Biochemist: Which surface of the target, an AsnC family protein from Bacillota, does this nanobody cover?

The target sequence is: MAKRPTMKQLQMNDQQQSKQLAKLTQELNDLKAKSTHTDERLKNLERREIITLLQEKNIPGSSKYRYTYEEIAEIVGTSPSTVARIAKEEGISRRTYKVL

The starting nanobody is: DVQLVESGGGLVQAGGSLRVSCAASGRTKHLYAMGWFRQAPGKEREFVAAISLILGITYYADSVKGRFTISRDSAKNTVYLQMNSLKPEDTAVYYCAAARYRRRFGYINEDGYDYWGQGTQVTVSS

The two are predicted to dock like this:
Amino acid sequence: MAKRPTMKQLQMNDQQQSKQLAKLTQELNDLKAKSTHTDERLKNLERREIITLLQEKNIPGSSKYRYTYEEIAEIVGTSPSTVARIAKEEGISRRTYKVL
Amino acid sequence: DVQLVESGGGLVQAGGSLRVSCAASGRTKHLYAMGWFRQAPGKEREFVAAISLILGITYYADSVKGRFTISRDSAKNTVYLQMNSLKPEDTAVYYCAAARYRRRFGYINEDGYDYWGQGTQVTVSS
Repeated sequence: MAKRPTMKQLQMNDQQQSKQLAKLTQELNDLKAKSTHTDERLKNLERREIITLLQEKNIPGSSKYRYTYEEIAEIVGTSPSTVARIAKEEGISRRTYKVL
Repeated sequence: DVQLVESGGGLVQAGGSLRVSCAASGRTKHLYAMGWFRQAPGKEREFVAAISLILGITYYADSVKGRFTISRDSAKNTVYLQMNSLKPEDTAVYYCAAARYRRRFGYINEDGYDYWGQGTQVTVSS
């Protein structure tokens, strides 16, 4: 049969587990902070990609755009409403009809 | 759909250079990225290089940085891998891959690529 641990051994094991938990908690907090910074950089790249695709023409000098908002959203992994919002914010919206 | 055809593989002496190409055909309008992977005999396939087709951002495995250069032509349907200072350890089948969608960690992960070529053999003799 396995030996029963003494009360002192149980207290030392609990203190060791508490130290390990604190270390893991700190590592998780560090990963969360790194993930947030990475997310901000990815959002900035996504915006730049959307702006580039919004302005691309079928051929150089053409007035016809190569991609629809829906195609852009699919390529960069976002929604067509996000593409439309960014287009409006950048002053390059293609929706030419006015609010009726 | 998309087909990828690699070309330019061959036999080269160590220290030499070789350029491989990957031509994409089919529904290529919506490709996000293209990349190169390689598989040596008895080893797992590994990432080599990738390029984002929208912004032209390049990515390299540490083992090839400074020796290999990925590029594309202006039509965005062909990518090139210029391989300089080749070593016997670079001997492998080189596969072209293409992704339709932006993936969070897609440039180094095989699972981020939707289309694959048949590969071209590169052999570097000592």

Structural biologist: It covers two helical stretches and the loop between them, where glutamates lie among hydrophobic side chains. Every structure and binding outcome here is predicted, not measured. Numbering runs sequentially along each chain, without an antibody scheme.

Biochemist: Each variant builds on the best design so far, the reference. In the binder's CDR3, Arg100 only grazes target Glu74 and Ile75. What is your verdict on R100Y?

Structural biologist: Unfavourable; predicted binding falls sharply, and no reliable bound arrangement emerges. Such faint contacts don't explain that, though arginine's charge may suit this acidic surface.

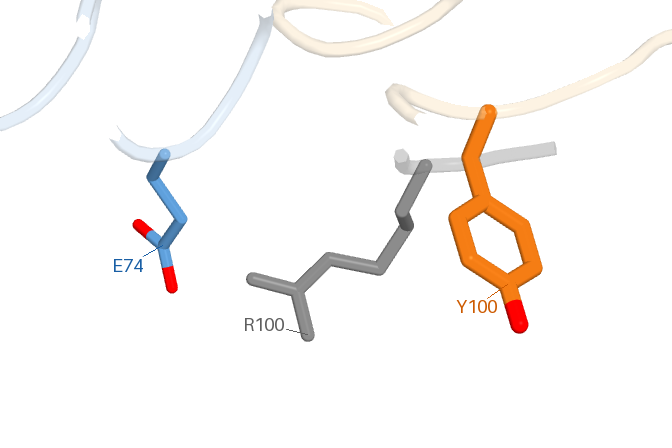
R100Y near target Glu74, with the old side chain gray, the new one orange and the target's residues blue. In every panel, a dashed line is a polar contact in that particular model; a bond that most other predictions lack is treated as absent in the text.

Biochemist: Binder Ile54, in CDR2, rests against target Glu49, Thr52 and Leu53. In CDR3, Arg102 forms a salt bridge with target Glu49, a backbone-to-backbone hydrogen bond with Ile75 and a contact with Val76. How do you rate I54W+R102Y?

Structural biologist: Very harmful, most likely: the model finds no convincing complex. Tryptophan may be too bulky, and tyrosine cannot keep the salt bridge, but their effects can't be separated.

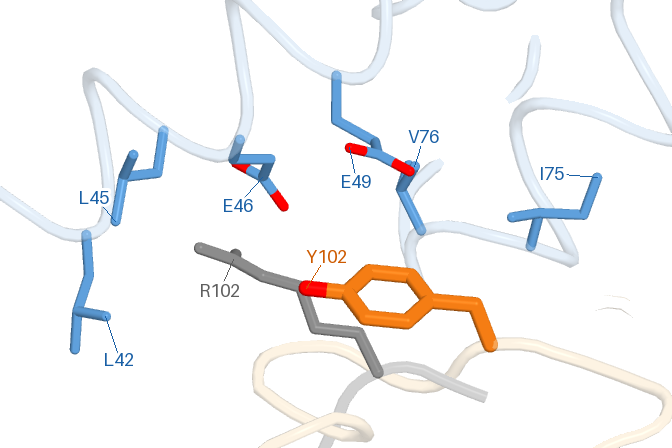
R102Y with target residues including Glu46, Glu49, Ile75 and Val76.

Biochemist: R102Q alone replaces the arginine paired with target Glu49. Does it lose or gain affinity?

Structural biologist: It loses a great deal of predicted affinity, and its placement becomes uncertain. Glutamine can hydrogen-bond but is shorter and neutral, suggesting that charge or reach matters.

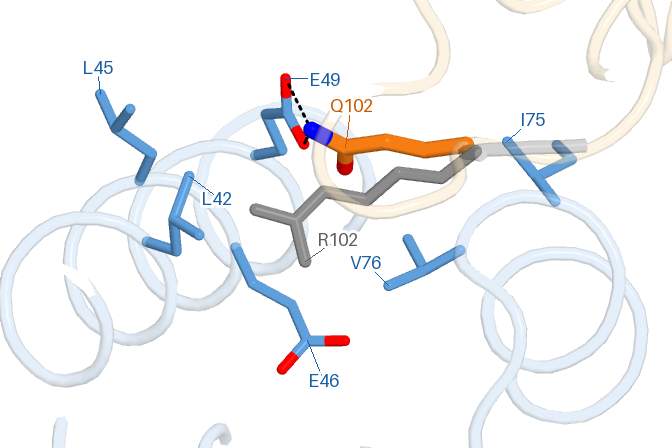
R102Q beside target Leu45, Glu46, Glu49 and Val76.

Biochemist: R102S puts a small hydroxyl side chain in place of that same salt-bridging arginine. Should it be avoided?

Structural biologist: Yes, modelled binding drops steeply, with no dependable docking. Serine still has a backbone to offer target Ile75, so the arginine side chain is probably what is missed.

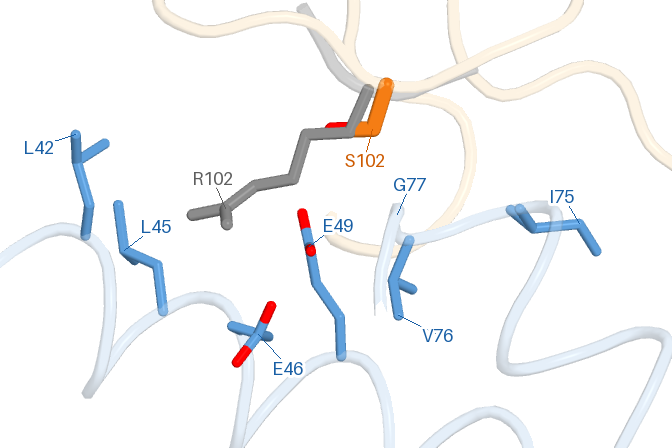
R102S laid onto the reference's pose, near target Glu49, Ile75, Val76 and Gly77.

Biochemist: Tyr101 in CDR3 lies against target Glu74 and hydrogen-bonds to it. Would ordering Y101S give me a better binder?

Structural biologist: Yes, a better one by prediction, and it becomes the reference. Ser101 gives up target Glu74 and touches Ile75 instead. A smaller residue may let the loop settle more comfortably, outweighing the lost hydrogen bond.

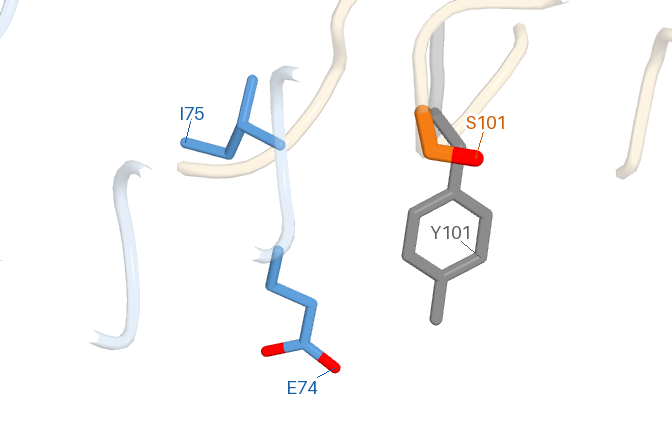
Y101S with target Glu74 and Ile75.

Biochemist: Lys29 in CDR1 makes a salt bridge to target Glu71, lies along Arg66 and Tyr67, and hydrogen-bonds to both. Binder Ser101 touches target Ile75. Is K29L+S101E enhancing, neutral or detrimental?

Structural biologist: Strongly detrimental in the prediction, which yields no trustworthy complex. Removing a positive charge and adding a negative one could each hurt beside the target's glutamates.

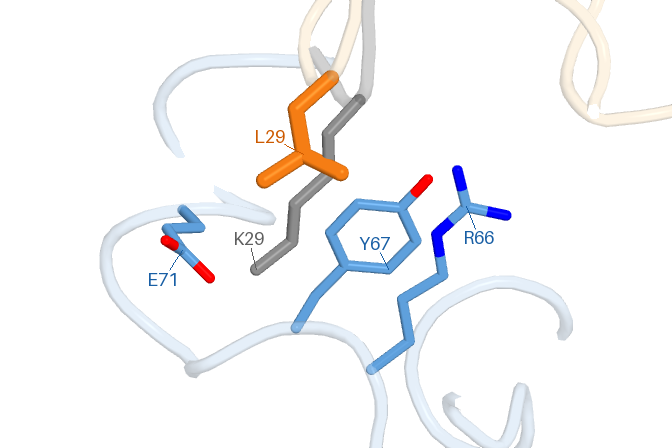
K29L with target Arg66, Tyr67 and Glu71.

Biochemist: K29H+Y32R changes that lysine along with CDR1's Tyr32, which hydrogen-bonds to target Glu49 and leans on it and Ile75. What is the verdict?

Structural biologist: Unfavourable; computed binding goes far down, and the nanobody has no clear placement. Histidine is short and mostly neutral, and a positive charge at binder position 32 apparently doesn't compensate, or does harm of its own.

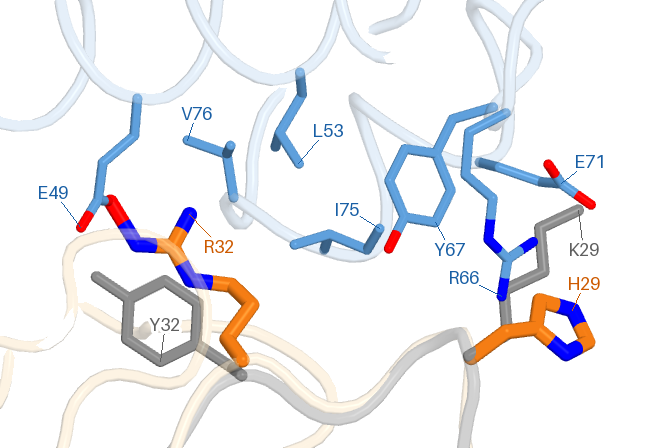
K29H+Y32R among target Glu49, Arg66, Tyr67, Glu71 and Ile75.

Biochemist: His30 in CDR1 hydrogen-bonds to target Glu71 and contacts Ile75, while binder Ile54 sits on target Glu49, Thr52 and Leu53. Rate H30I+I54R.

Structural biologist: Very harmful, most likely, with no credible complex predicted. Isoleucine lacks histidine's ring and hydrogen bonding, while arginine may fit poorly where a compact hydrophobic residue sits. Either could be responsible.

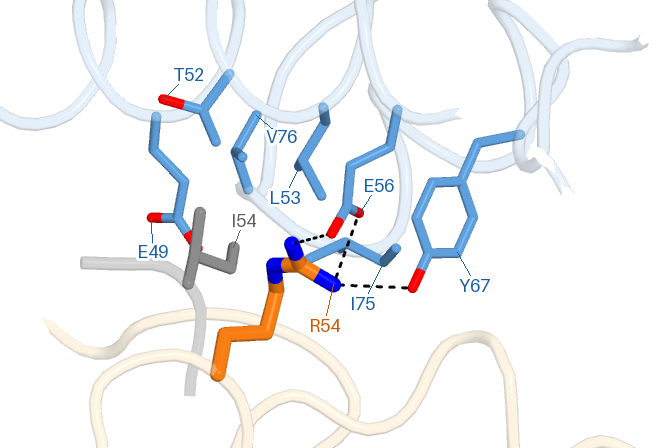
I54R with target Glu49, Thr52, Leu53 and Glu56.

Biochemist: In this reference, binder Arg102 pairs with both Glu46 and Glu49 of the target. Does R102E gain or lose affinity?

Structural biologist: It is predicted to lose heavily, and no settled pose appears. The reversed charge presumably turns attraction into repulsion.

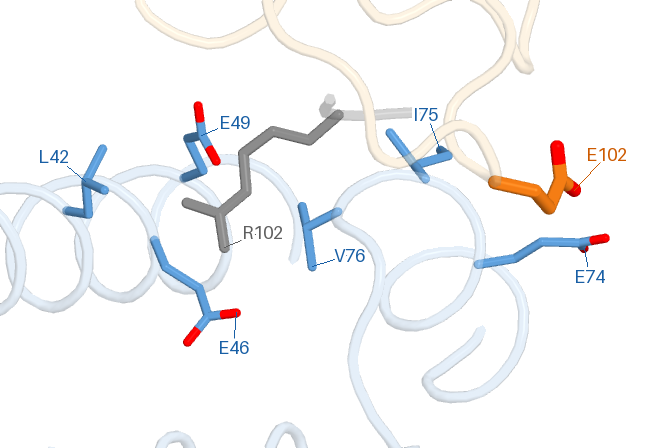
R102E laid onto the reference's pose, near target Glu46, Glu49 and Ile75.

Biochemist: Ala99 in CDR3 has no consistent contact with the target. Should A99P be avoided?

Structural biologist: No, it boosts predicted binding and joins Y101S in the reference. Pro99 makes no consistent contact either, but binder Arg102 gains a hydrogen bond to the target's Ile75 backbone and a contact with Gly77. Meanwhile binder His30 loses its hydrogen bond to target Glu71, and binder Tyr32 lets go of target Glu49. Proline restricts the backbone, so it may hold CDR3 in a useful shape.

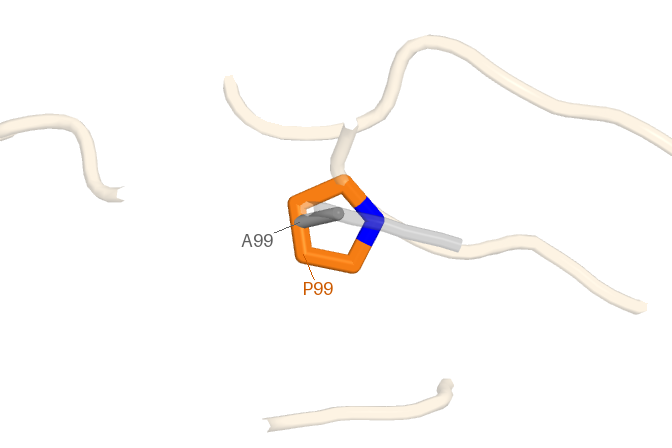
A99P, with no target residue close enough to be drawn.

Biochemist: Binder Lys29 still bridges to target Glu71 and hydrogen-bonds to the Arg66 backbone. Would K29Q give me a better binder?

Structural biologist: No, a far worse one in the model, without a reliable docking position. Glutamine is polar but uncharged, and this single mutation suggests that lysine's charge and reach matter, consistent with the leucine and histidine variants.

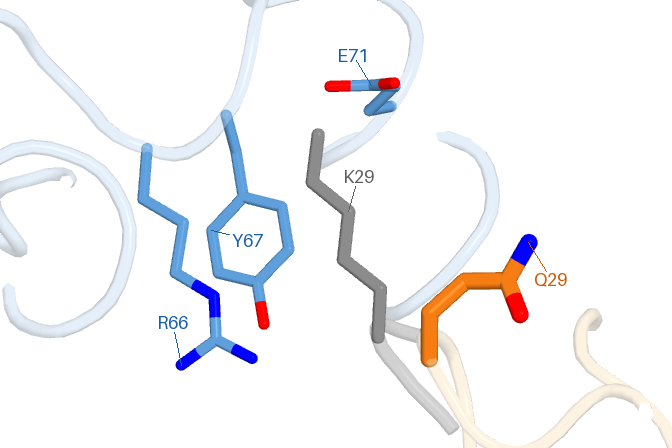
K29Q with target Arg66, Tyr67 and Glu71.

Biochemist: Binder Arg102 now pairs with target Glu49, hydrogen-bonds to the backbones of Ile75 and Val76, and rests on Val76 and Gly77. Classify R102L.

Structural biologist: Severely detrimental to computed affinity, leaving no well-defined complex. Leucine offers hydrophobic contact, which apparently cannot replace arginine's polar interactions.

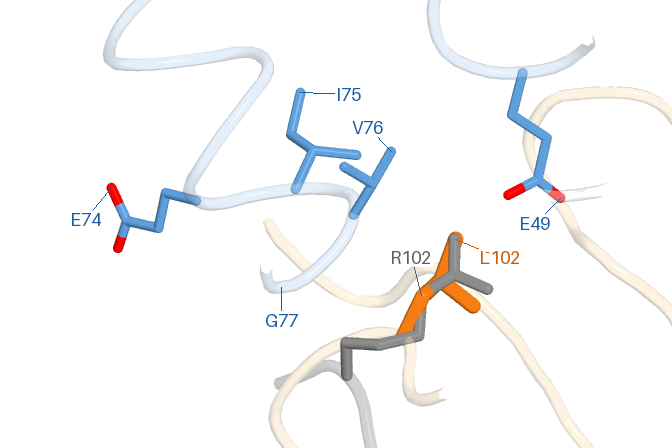
R102L near target Glu49, Ile75, Val76 and Gly77.

Biochemist: Binder His30 now just lies against target Glu71 and Ile75, and binder Tyr32 only brushes that isoleucine. What verdict does H30F+Y32F get?

Structural biologist: Favourable; predicted binding goes up, and both mutations enter the reference. Phe30 contacts target Glu71, Glu74 and Ile75, while Phe32 still only skims Ile75. Binder Arg102 loses its hydrogen bond to the target's Val76 backbone. With the old CDR1 residues no longer hydrogen-bonding to the target, nonpolar rings may fit better, though neither mutation can be credited alone.

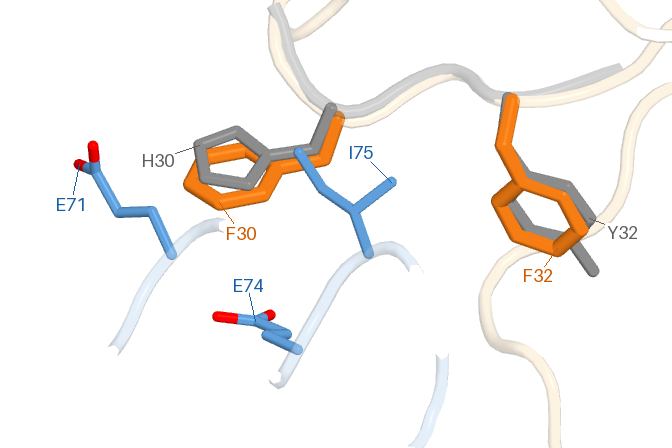
H30F+Y32F with target Glu71, Glu74 and Ile75.

Biochemist: F30H+I54Y restores histidine where Phe30 meets those three target residues, and replaces the isoleucine on target Glu49, Thr52 and Leu53. How does it rate?

Structural biologist: Very harmful, most likely; the model cannot place it with confidence. Earlier references dock with histidine, so suspicion falls on the bulky tyrosine, although this pair doesn't isolate it.

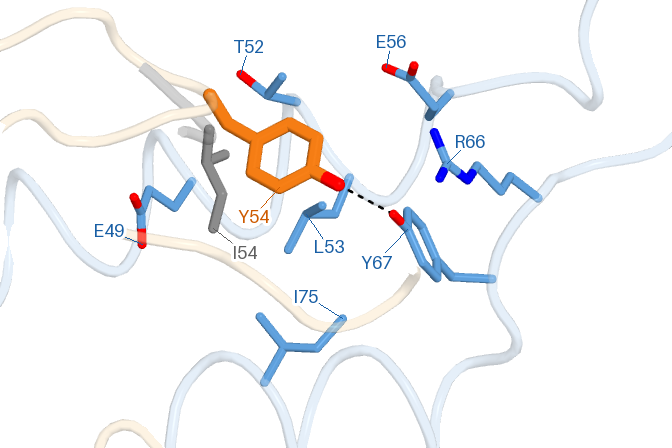
I54Y among target Glu49, Thr52, Leu53, Glu56 and Tyr67.

Biochemist: I54V+R102Q trims that same isoleucine and replaces the arginine bridging to target Glu49. Is affinity lost or gained?

Structural biologist: Much predicted affinity is lost. Val54 keeps the isoleucine's partners, and Gln102 still touches target Val76 and Gly77, but the salt bridge and the hydrogen bond to Ile75 disappear. That probably explains the drop, given how R102Q fares alone.

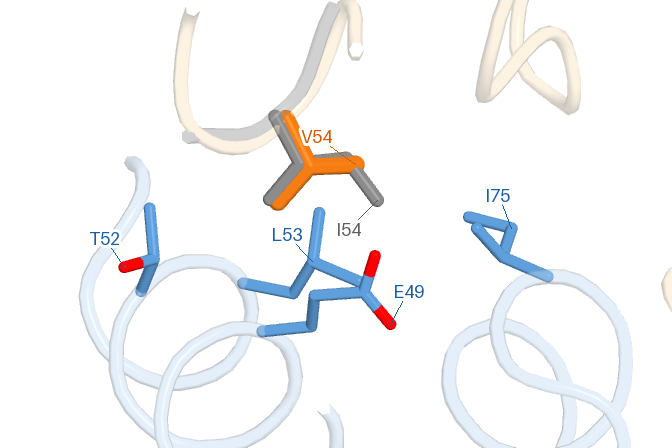
I54V with target Glu49, Thr52, Leu53 and Ile75.

Biochemist: Tyr107 in CDR3 makes only glancing contact with target Glu49. Should I avoid Y107F?

Structural biologist: Not necessarily; it is about neutral in the prediction, so the reference stays. Phe107 has no lasting target contact, suggesting that the hydroxyl contributes little.

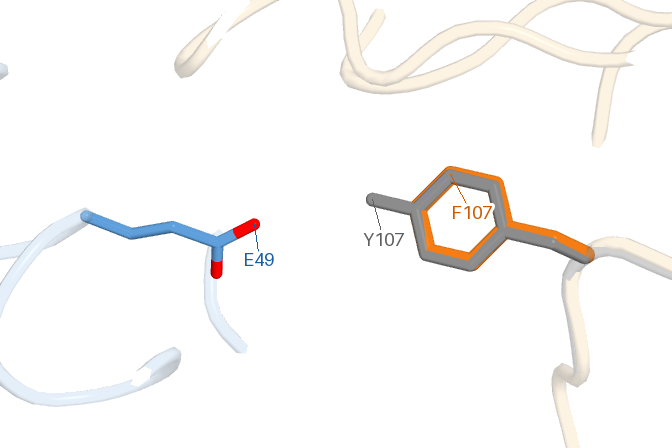
Y107F with target Glu49.

Biochemist: I54K alone puts a positive charge where isoleucine meets target Glu49, Thr52 and Leu53. Would ordering it get me a better binder?

Structural biologist: No, it is expected to bind far worse. Lys54 keeps target Leu53, forms a salt bridge with Glu56 and hydrogen-bonds to Tyr67, but approaches the positive Arg66. The binder's framework Lys76 also loses its own bridge to target Glu56. The mutation seems merely to trade one salt bridge for another, while sacrificing packing and adding repulsion.

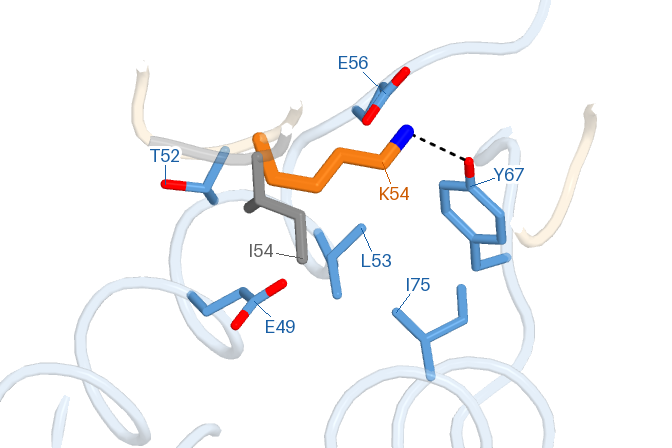
I54K among target Glu49, Thr52, Leu53, Glu56 and Tyr67.

Biochemist: Leu55 in CDR2 lies against target Arg48 and Glu49, and binder Arg102 holds target Glu49 and the Ile75 backbone. How would you classify L55I+R102I?

Structural biologist: Strongly detrimental to modelled affinity. Ile55 keeps the same partners, but Ile102 touches only target Glu74. New contacts from binder Phe32 to target Ile75, and binder Ile57 to target Leu45, don't compensate. Losing arginine is the likelier cause, though L55I never appears alone.

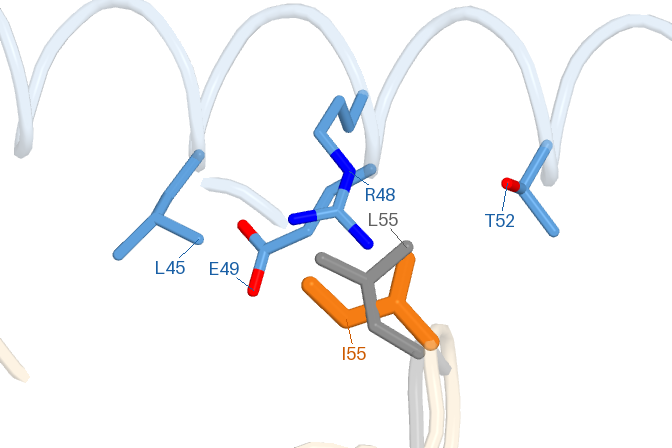
L55I with target Leu45, Arg48, Glu49 and Thr52.

Biochemist: Ile108 in CDR3 makes no persistent target contact. What is your verdict on I108A?

Structural biologist: Neutral; predicted binding is essentially flat, and the reference is unchanged. Ala108 doesn't engage the target either, so bulk here probably matters little to the interface.

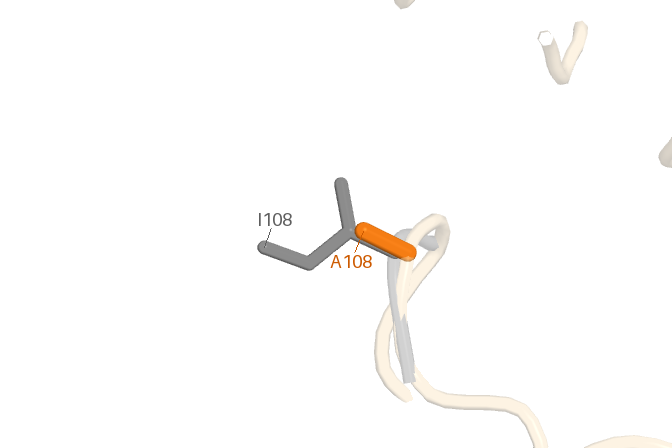
I108A, with no target residue near enough to be drawn.

Biochemist: Which design is best overall?

Structural biologist: The one carrying H30F+Y32F+A99P+Y101S. Its predicted binding is far better than the starting nanobody's, and its interface is modelled with confidence.

Its sequence is: DVQLVESGGGLVQAGGSLRVSCAASGRTKFLFAMGWFRQAPGKEREFVAAISLILGITYYADSVKGRFTISRDSAKNTVYLQMNSLKPEDTAVYYCAAPRSRRRFGYINEDGYDYWGQGTQVTVSS

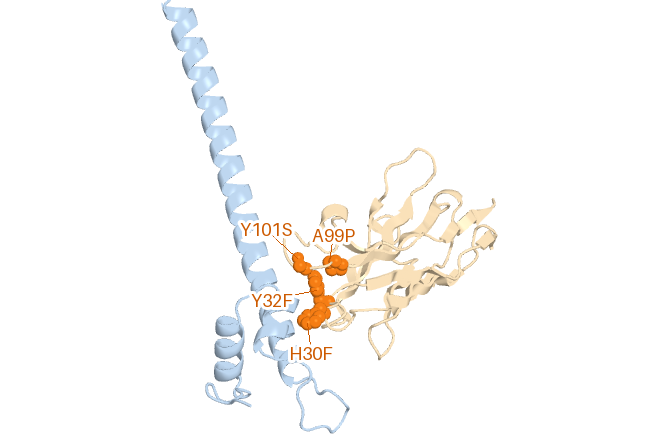
The whole final complex, with the target pale blue, the binder pale orange and the side chains that differ from the start as orange spheres.

Biochemist: What does this target want from a binder?

Structural biologist: The predictions favour precisely placed positive charges. Binder Arg102 pairs with target Glu49 and hydrogen-bonds to the Ile75 backbone, while binder Lys29 pairs with target Glu71 and holds the loop at Arg66 and Tyr67. Every variant replacing either fares far worse. Further salt bridges join binder Arg27 to target Glu74 and binder Lys76 to target Glu56, though neither position is mutated.

Alongside those charges, they favour hydrophobic packing: a compact Ile54 against target Glu49, Thr52 and Leu53, Leu55 against target Arg48 and Glu49, and Phe30, introduced together with Phe32, against the target helix bearing Ile75. In CDR3 they prefer proline at 99, serine at 101 and arginine over tyrosine at 100, while positions 107 and 108 tolerate the mutations tried.

They argue against neutral or acidic replacements for binder Arg102, against losing the charge on binder Lys29, and against bulky or positively charged residues at binder position 54. Even on this acidic surface, an extra positive charge is predicted to hurt when it displaces good packing.